# Recognizing a ThuA-like domain with a minibinder

A tyrosine on one helix of a bacterial ThuA-like domain-containing protein lay amid the site studied here, contacted by both a strand and a helix of an 83-residue minibinder.

Target: MIAIGGWGGRNEKSGPMVRYRDGKVVLDTSPGIGGSHGPQHEFQVTIRERFHPIVAGLPQKWMHASDELYSTLRGPAKNMTILATAYADPAQKGTGEHEPALFTVRYEKGRVFHTVLGHAPEQMRSVGFIVTYQRGAEWAATGRVTQVEVPDDMSTADKVSLR

Starting binder: MFGRPVRKARLRILATGIIVHVFIFELPSGDPDDARLIVAFRPEDQDPGDPIPDPIAIEVKKEEAEESIDLLLELLKEYWEEV

Structures and outcomes were computed rather than measured, with each change's effect inferred from the predicted interface. Each step altered the baseline, the best design so far, and only improvements were carried forward.

Initially, the binder's fourth strand ran along target residues Arg111 to His119, while its helix lay across target Pro121, Met124 and Tyr133.

## Step 1

Grafting P28V, S68L and L73K onto the baseline greatly loosened its predicted grip. No reliable pose emerged. Only Ser68 had made steady contact, against target Met124, so crowding by the larger leucine was a possible cause.

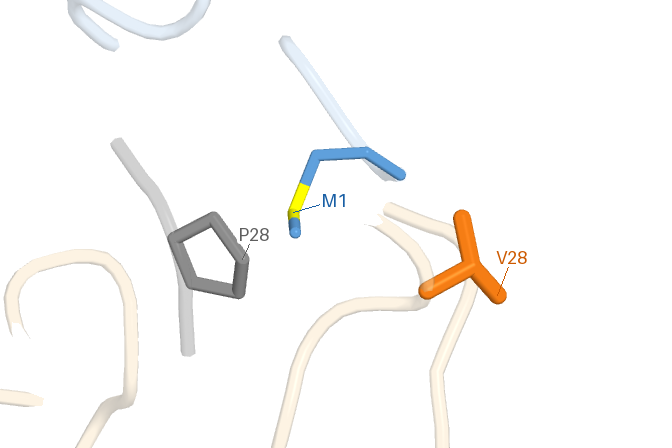
P28V laid onto the earlier pose near target Met1, with the old side chain gray, the new one orange and target residues blue. Throughout, dashed lines are the polar contacts of just the one model drawn; the description keeps to bonds found in a majority of the models.

## Step 2

Against the target, the E59Y, L72M, L76R, Y79S variant was predicted to perform far worse. Strand position 59 traded target Trp7 for Tyr70. In the helix, Met72 lacked leucine's contact with target Phe129, and Arg76 put a charge beside target Tyr133, perhaps unsuitable for a nonpolar patch.

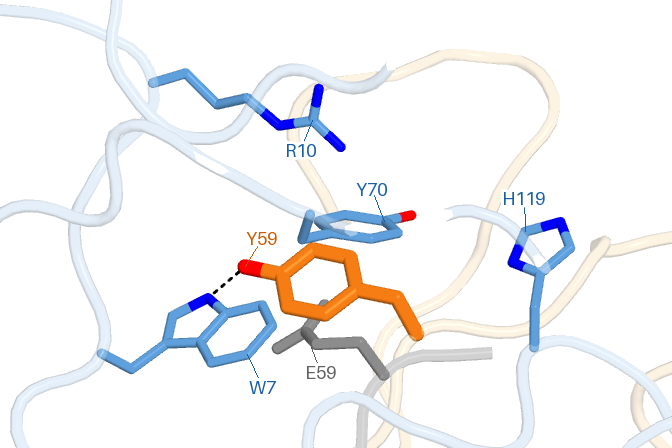
E59Y with target Trp7, Arg10, Tyr70 and His119.

## Step 3

The P53G, S68P, L71I, L76G variant's computed affinity decreased sharply. The glycines gave up packing on target Ala141 and Tyr133, respectively. Pro68 and Ile71 both met target Pro121 and Met124, but proline and glycine may have destabilized the binder's helix.

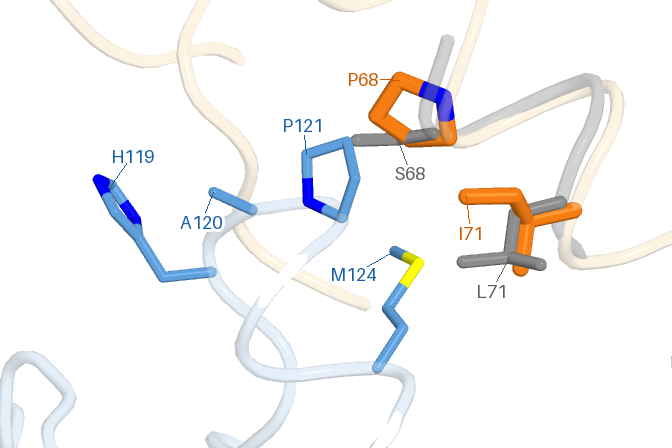
S68P and L71I with target Pro121 and Met124.

## Step 4

Adding I13N, R36T, S68L and L71F was predicted to weaken binding severely. The model settled on no dependable pose. Ile13 had rested on target Thr142, and Ser68 and Leu71 on target Met124. S68L had now accompanied this result twice, though never alone.

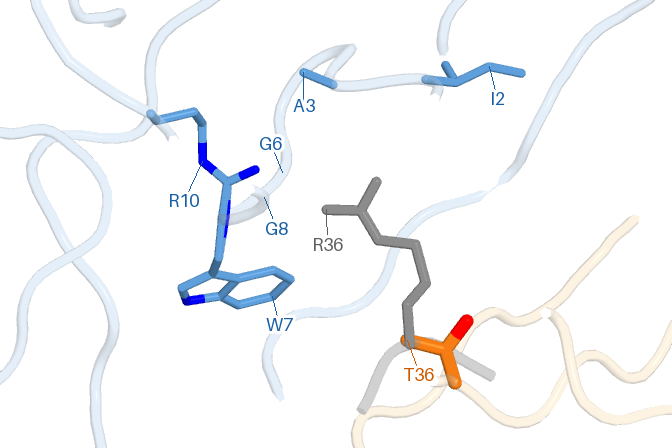
R36T laid onto the earlier pose near target Ile2, Ala3, Trp7 and Gly8.

## Step 5

The P28D, S29T, D54E variant performed on par with the baseline in the prediction. Both loop positions remained peripheral. On the strand, Glu54 lost aspartate's hydrogen bond to the target's Arg111 backbone but reached target Val112, apparently an even exchange.

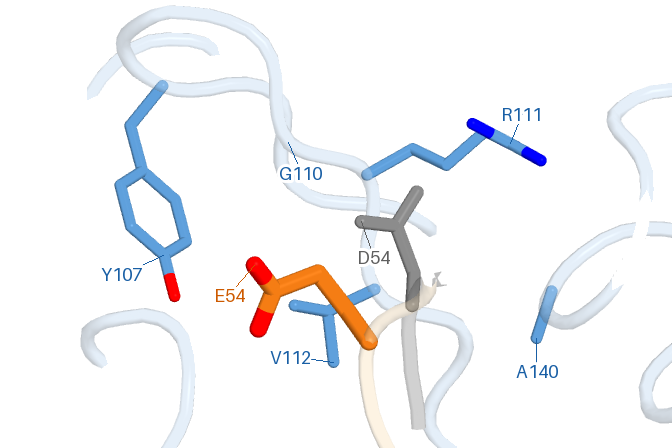
D54E with target Gly110, Arg111 and Val112.

## Step 6

With A57Q, E59Q and W80Y, predicted affinity decreased. Gln57 lost alanine's backbone pairing with target Phe113, and Tyr80 lost tryptophan's packing on target Ala137 and Glu138. Hydrogen bonds from Gln59 to target Tyr70 and His119 apparently did not compensate.

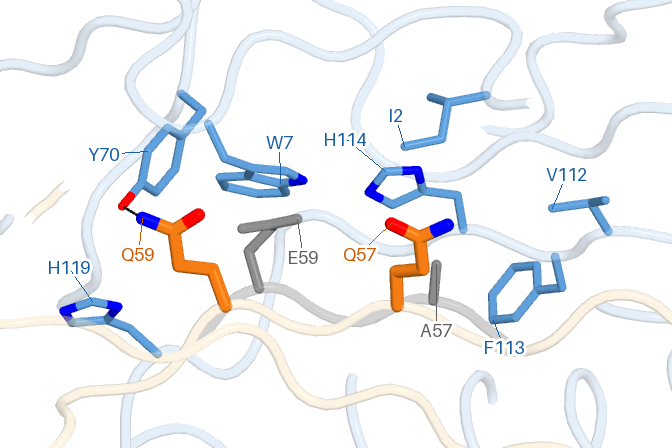
A57Q and E59Q with target Trp7, Tyr70, Phe113 and His119.

## Step 7

Grafting A15V, I56T and L76G onto the baseline loosened its modelled grip considerably. Val15 still met target Thr146. However, Ile56 had packed against target Phe113, Tyr133 and Ala137, whereas the smaller, polar threonine only grazed Phe113. Gly76 also left target Tyr133, so lost hydrophobic burial was a likely cause.

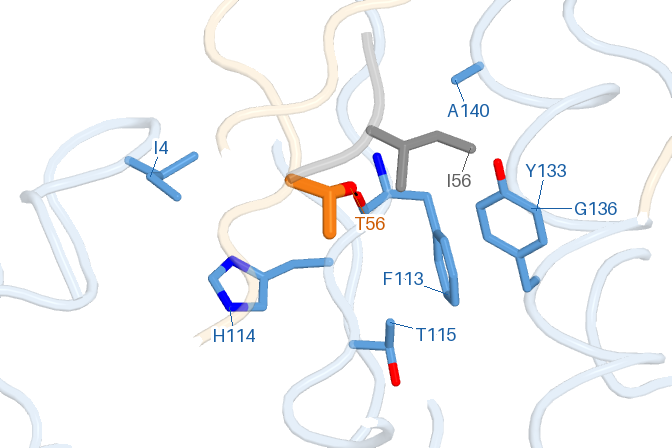
I56T with target Phe113 and Tyr133.

## Step 8

The A15L, I58V, L75I, L76S variant was predicted to perform far below the baseline. Shortening strand residue Ile58 removed its packing on target Thr115 and Tyr133. Ser76 replaced nonpolar contact with that tyrosine by a hydrogen bond, probably a poor trade. Leu15 and Ile75 preserved their predecessors' contacts.

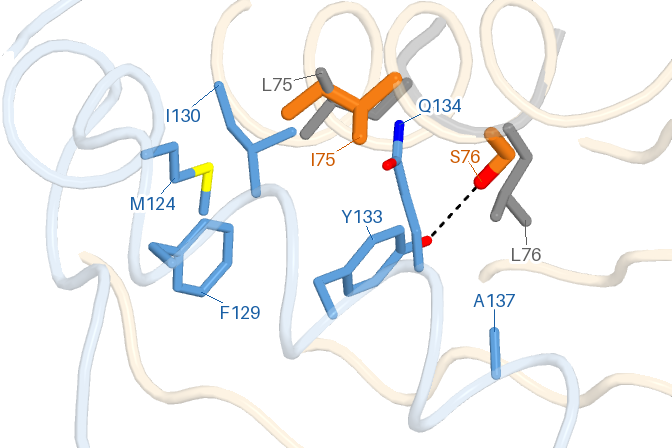
L75I and L76S with target Ile130, Tyr133 and Gln134.

## Step 9

The R36E, I56F, E59Q, E64F variant's computed affinity was maintained. Phe56 kept target Phe113 and Tyr133 and reached Thr115, suggesting room for a larger hydrophobe, although binder Ile58 lost that tyrosine. Phe64 met target Ala120 and Pro121, as glutamate had.

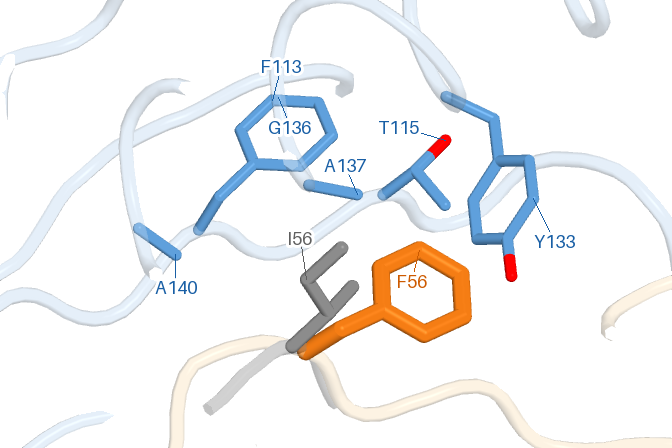
I56F with target Phe113, Thr115 and Tyr133.

## Step 10

Introducing D31G, L75V and L76P left the predicted grip essentially unchanged. Val75 retained target Ile130 and Tyr133. Pro76 also stayed on the tyrosine, so nonpolar contact may have offset proline's usual cost in a helix. Binder Glu78 gained a salt bridge to target Arg163.

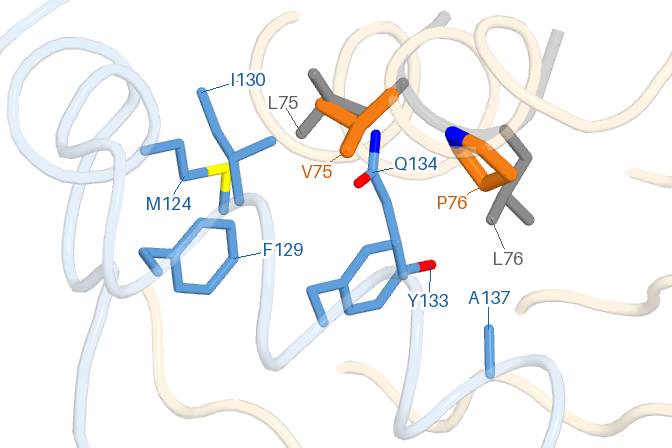
L75V and L76P with target Ile130, Tyr133 and Gln134.

## Step 11

Against the target, the R36M, V60E, L76T variant fared far worse in the model. Its placement was too uncertain to assign contacts. Val60 and Leu76 had covered target His119 and Tyr133, and polar replacements may have suited those ring surfaces poorly.

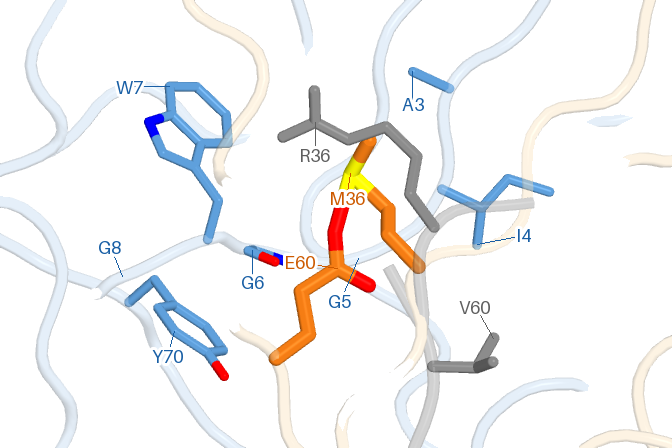
R36M and V60E with target Ala3, Trp7, Gly8 and Tyr70.

## Step 12

Predicted affinity fell steeply for the P53A, V60Y, L71Y, L76A variant. The pose shifted, perhaps to accommodate the bulky tyrosines. Tyr60 stayed on target His119, but Tyr71 exchanged target Pro121 for Arg125. Ala53 lost target Ala141, and Ala76 scarcely reached target Tyr133.

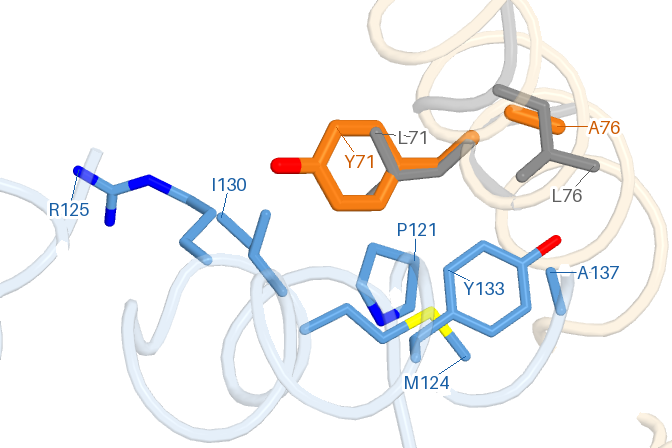
L71Y and L76A with target Pro121, Met124, Arg125 and Tyr133.

## Step 13

Grafting H21N, A57E, E64Y and Y79R onto the baseline improved its predicted grip. Arg79 kept tyrosine's packing on target Gln134 and Gln147 and added a salt bridge to Glu149. Tyr64 lay on target Ala120 and Pro121, Glu57 touched the target strand only lightly, and Asn21 made no steady contact. Charge pairing plausibly helped, though no substitution was tested alone. This variant became the baseline.

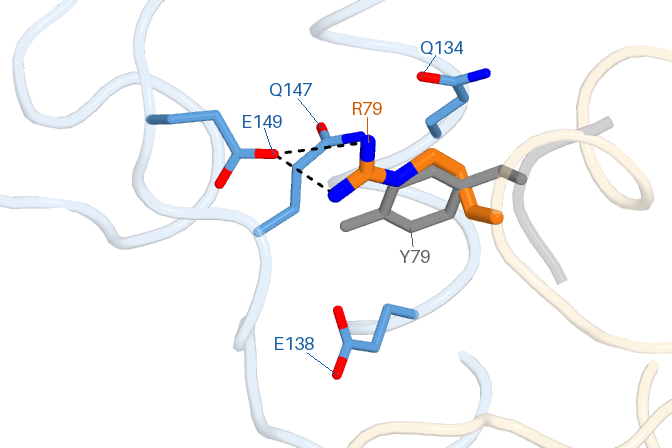
Y79R with target Gln134, Gln147 and Glu149.

## Step 14

The I52V, D54N, L75I variant was predicted to outperform the new baseline. Val52 lay clear of the target. Asn54 lost contact with target Tyr107 but hydrogen-bonded to the Arg111 backbone, while neighbouring binder Pro55 gained backbone pairing with target Phe113. Ile75 added packing on target Gln134. Better strand pairing may have contributed, and all three substitutions were carried forward.

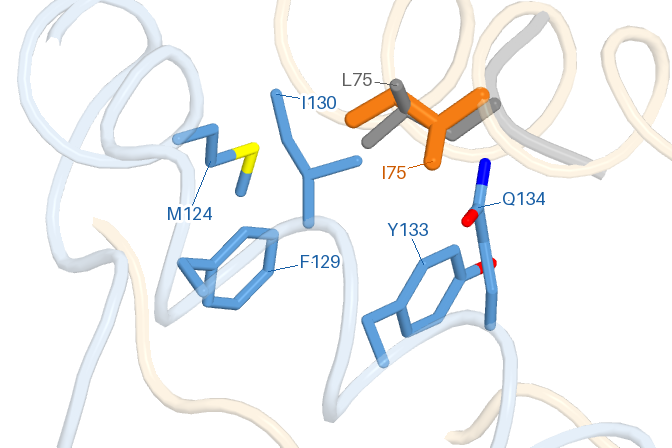
L75I with target Ile130, Tyr133 and Gln134.

## Step 15

The D34N, F41W, V60N, L72W variant's modelled affinity decreased greatly. Asn34 removed a like charge near target Glu68 but lost His119. Trp41 kept phenylalanine's contacts, while Trp72 lost target Phe129. Asn60 hydrogen-bonded to the target backbone, yet binder Glu57 lost its pairing with target Thr115, suggesting a disturbed strand.

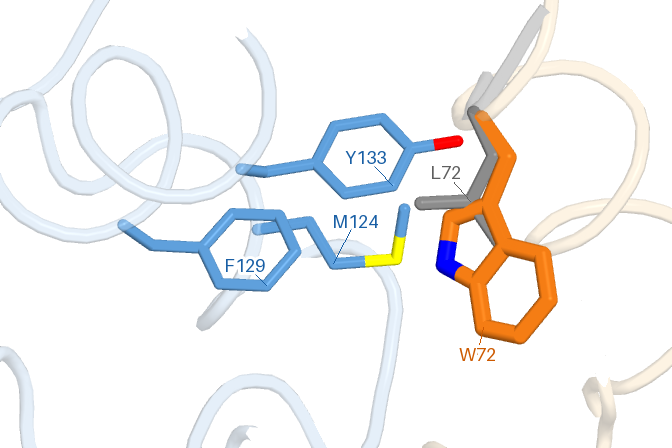
L72W with target Met124, Phe129 and Tyr133.

## Step 16

Adding F2Y, E57Y and L72G left the computed grip about the same. Tyr57 preserved backbone pairing with target Phe113 and Thr115 and added packing on Val112. Gly72 surrendered most of leucine's contacts, while binder Ile75 reached target Phe129. Compensation was possible, but the tolerance cautioned against blaming earlier losses on position 72.

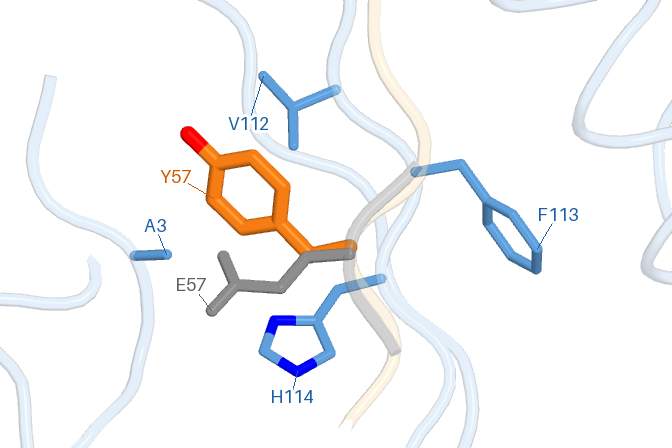
E57Y with target Val112, Phe113 and His114.

## Step 17

Against the target, the T16N, I18L, D34Q, P43L variant was predicted to match the baseline. Gln34 replaced the unfavourable charge near target Glu68 with a hydrogen bond but lost His119, and binder Lys61 lost its salt bridge to that glutamate. These effects may have cancelled. The other substituted positions remained marginal.

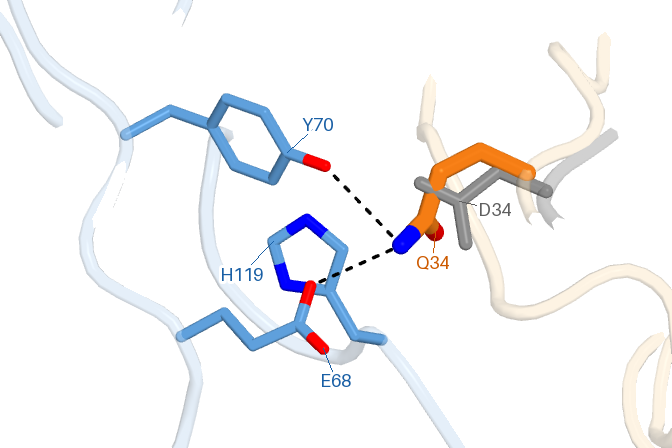
D34Q with target Glu68, Tyr70 and His119.

## The resulting design

The best design came from step 14 and carried H21N, I52V, D54N, A57E, E64Y, L75I and Y79R. Its interface was modelled with confidence, and its predicted binding was far better than the starting binder's.

Final binder: MFGRPVRKARLRILATGIIVNVFIFELPSGDPDDARLIVAFRPEDQDPGDPVPNPIEIEVKKEYAEESIDLLLEILKERWEEV

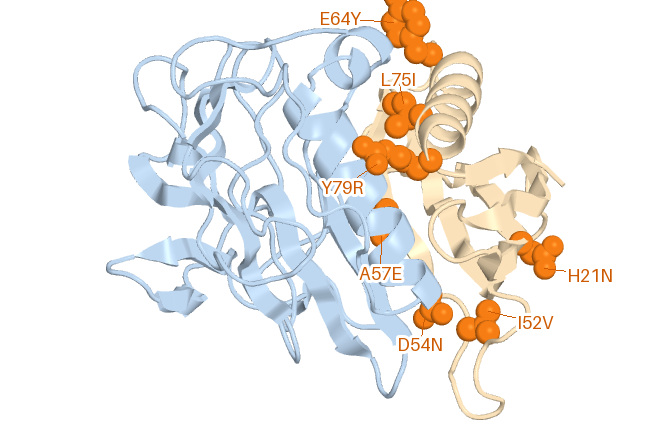
The final complex, with the target pale blue, the binder pale orange and substituted side chains as orange spheres.

## What the predictions favored

Because substitutions came in groups, these preferences remained inferences. The predictions favored a binder strand pairing its backbone with target Phe113, Thr115 and His119, with nonpolar side chains around target Tyr133: isoleucine or phenylalanine at binder position 56, isoleucine at 58, a branched aliphatic residue at 75 and leucine at 76. Binder Val60 covered target His119, while Ser68 and Leu71 met target Met124.

At the rim, the favored design paired binder Lys61, Glu78 and Arg79 with target Glu68, Arg163 and Glu149, respectively. Binder positions 54, 57 and 64 accepted varied side chains.

The changes to avoid were those recurring among large predicted losses: replacing binder Val60, Ser68 or Leu71, and putting glycine, alanine or a polar residue at 76. New hydrogen bonds did not appear to repay lost nonpolar packing around the target's central tyrosine.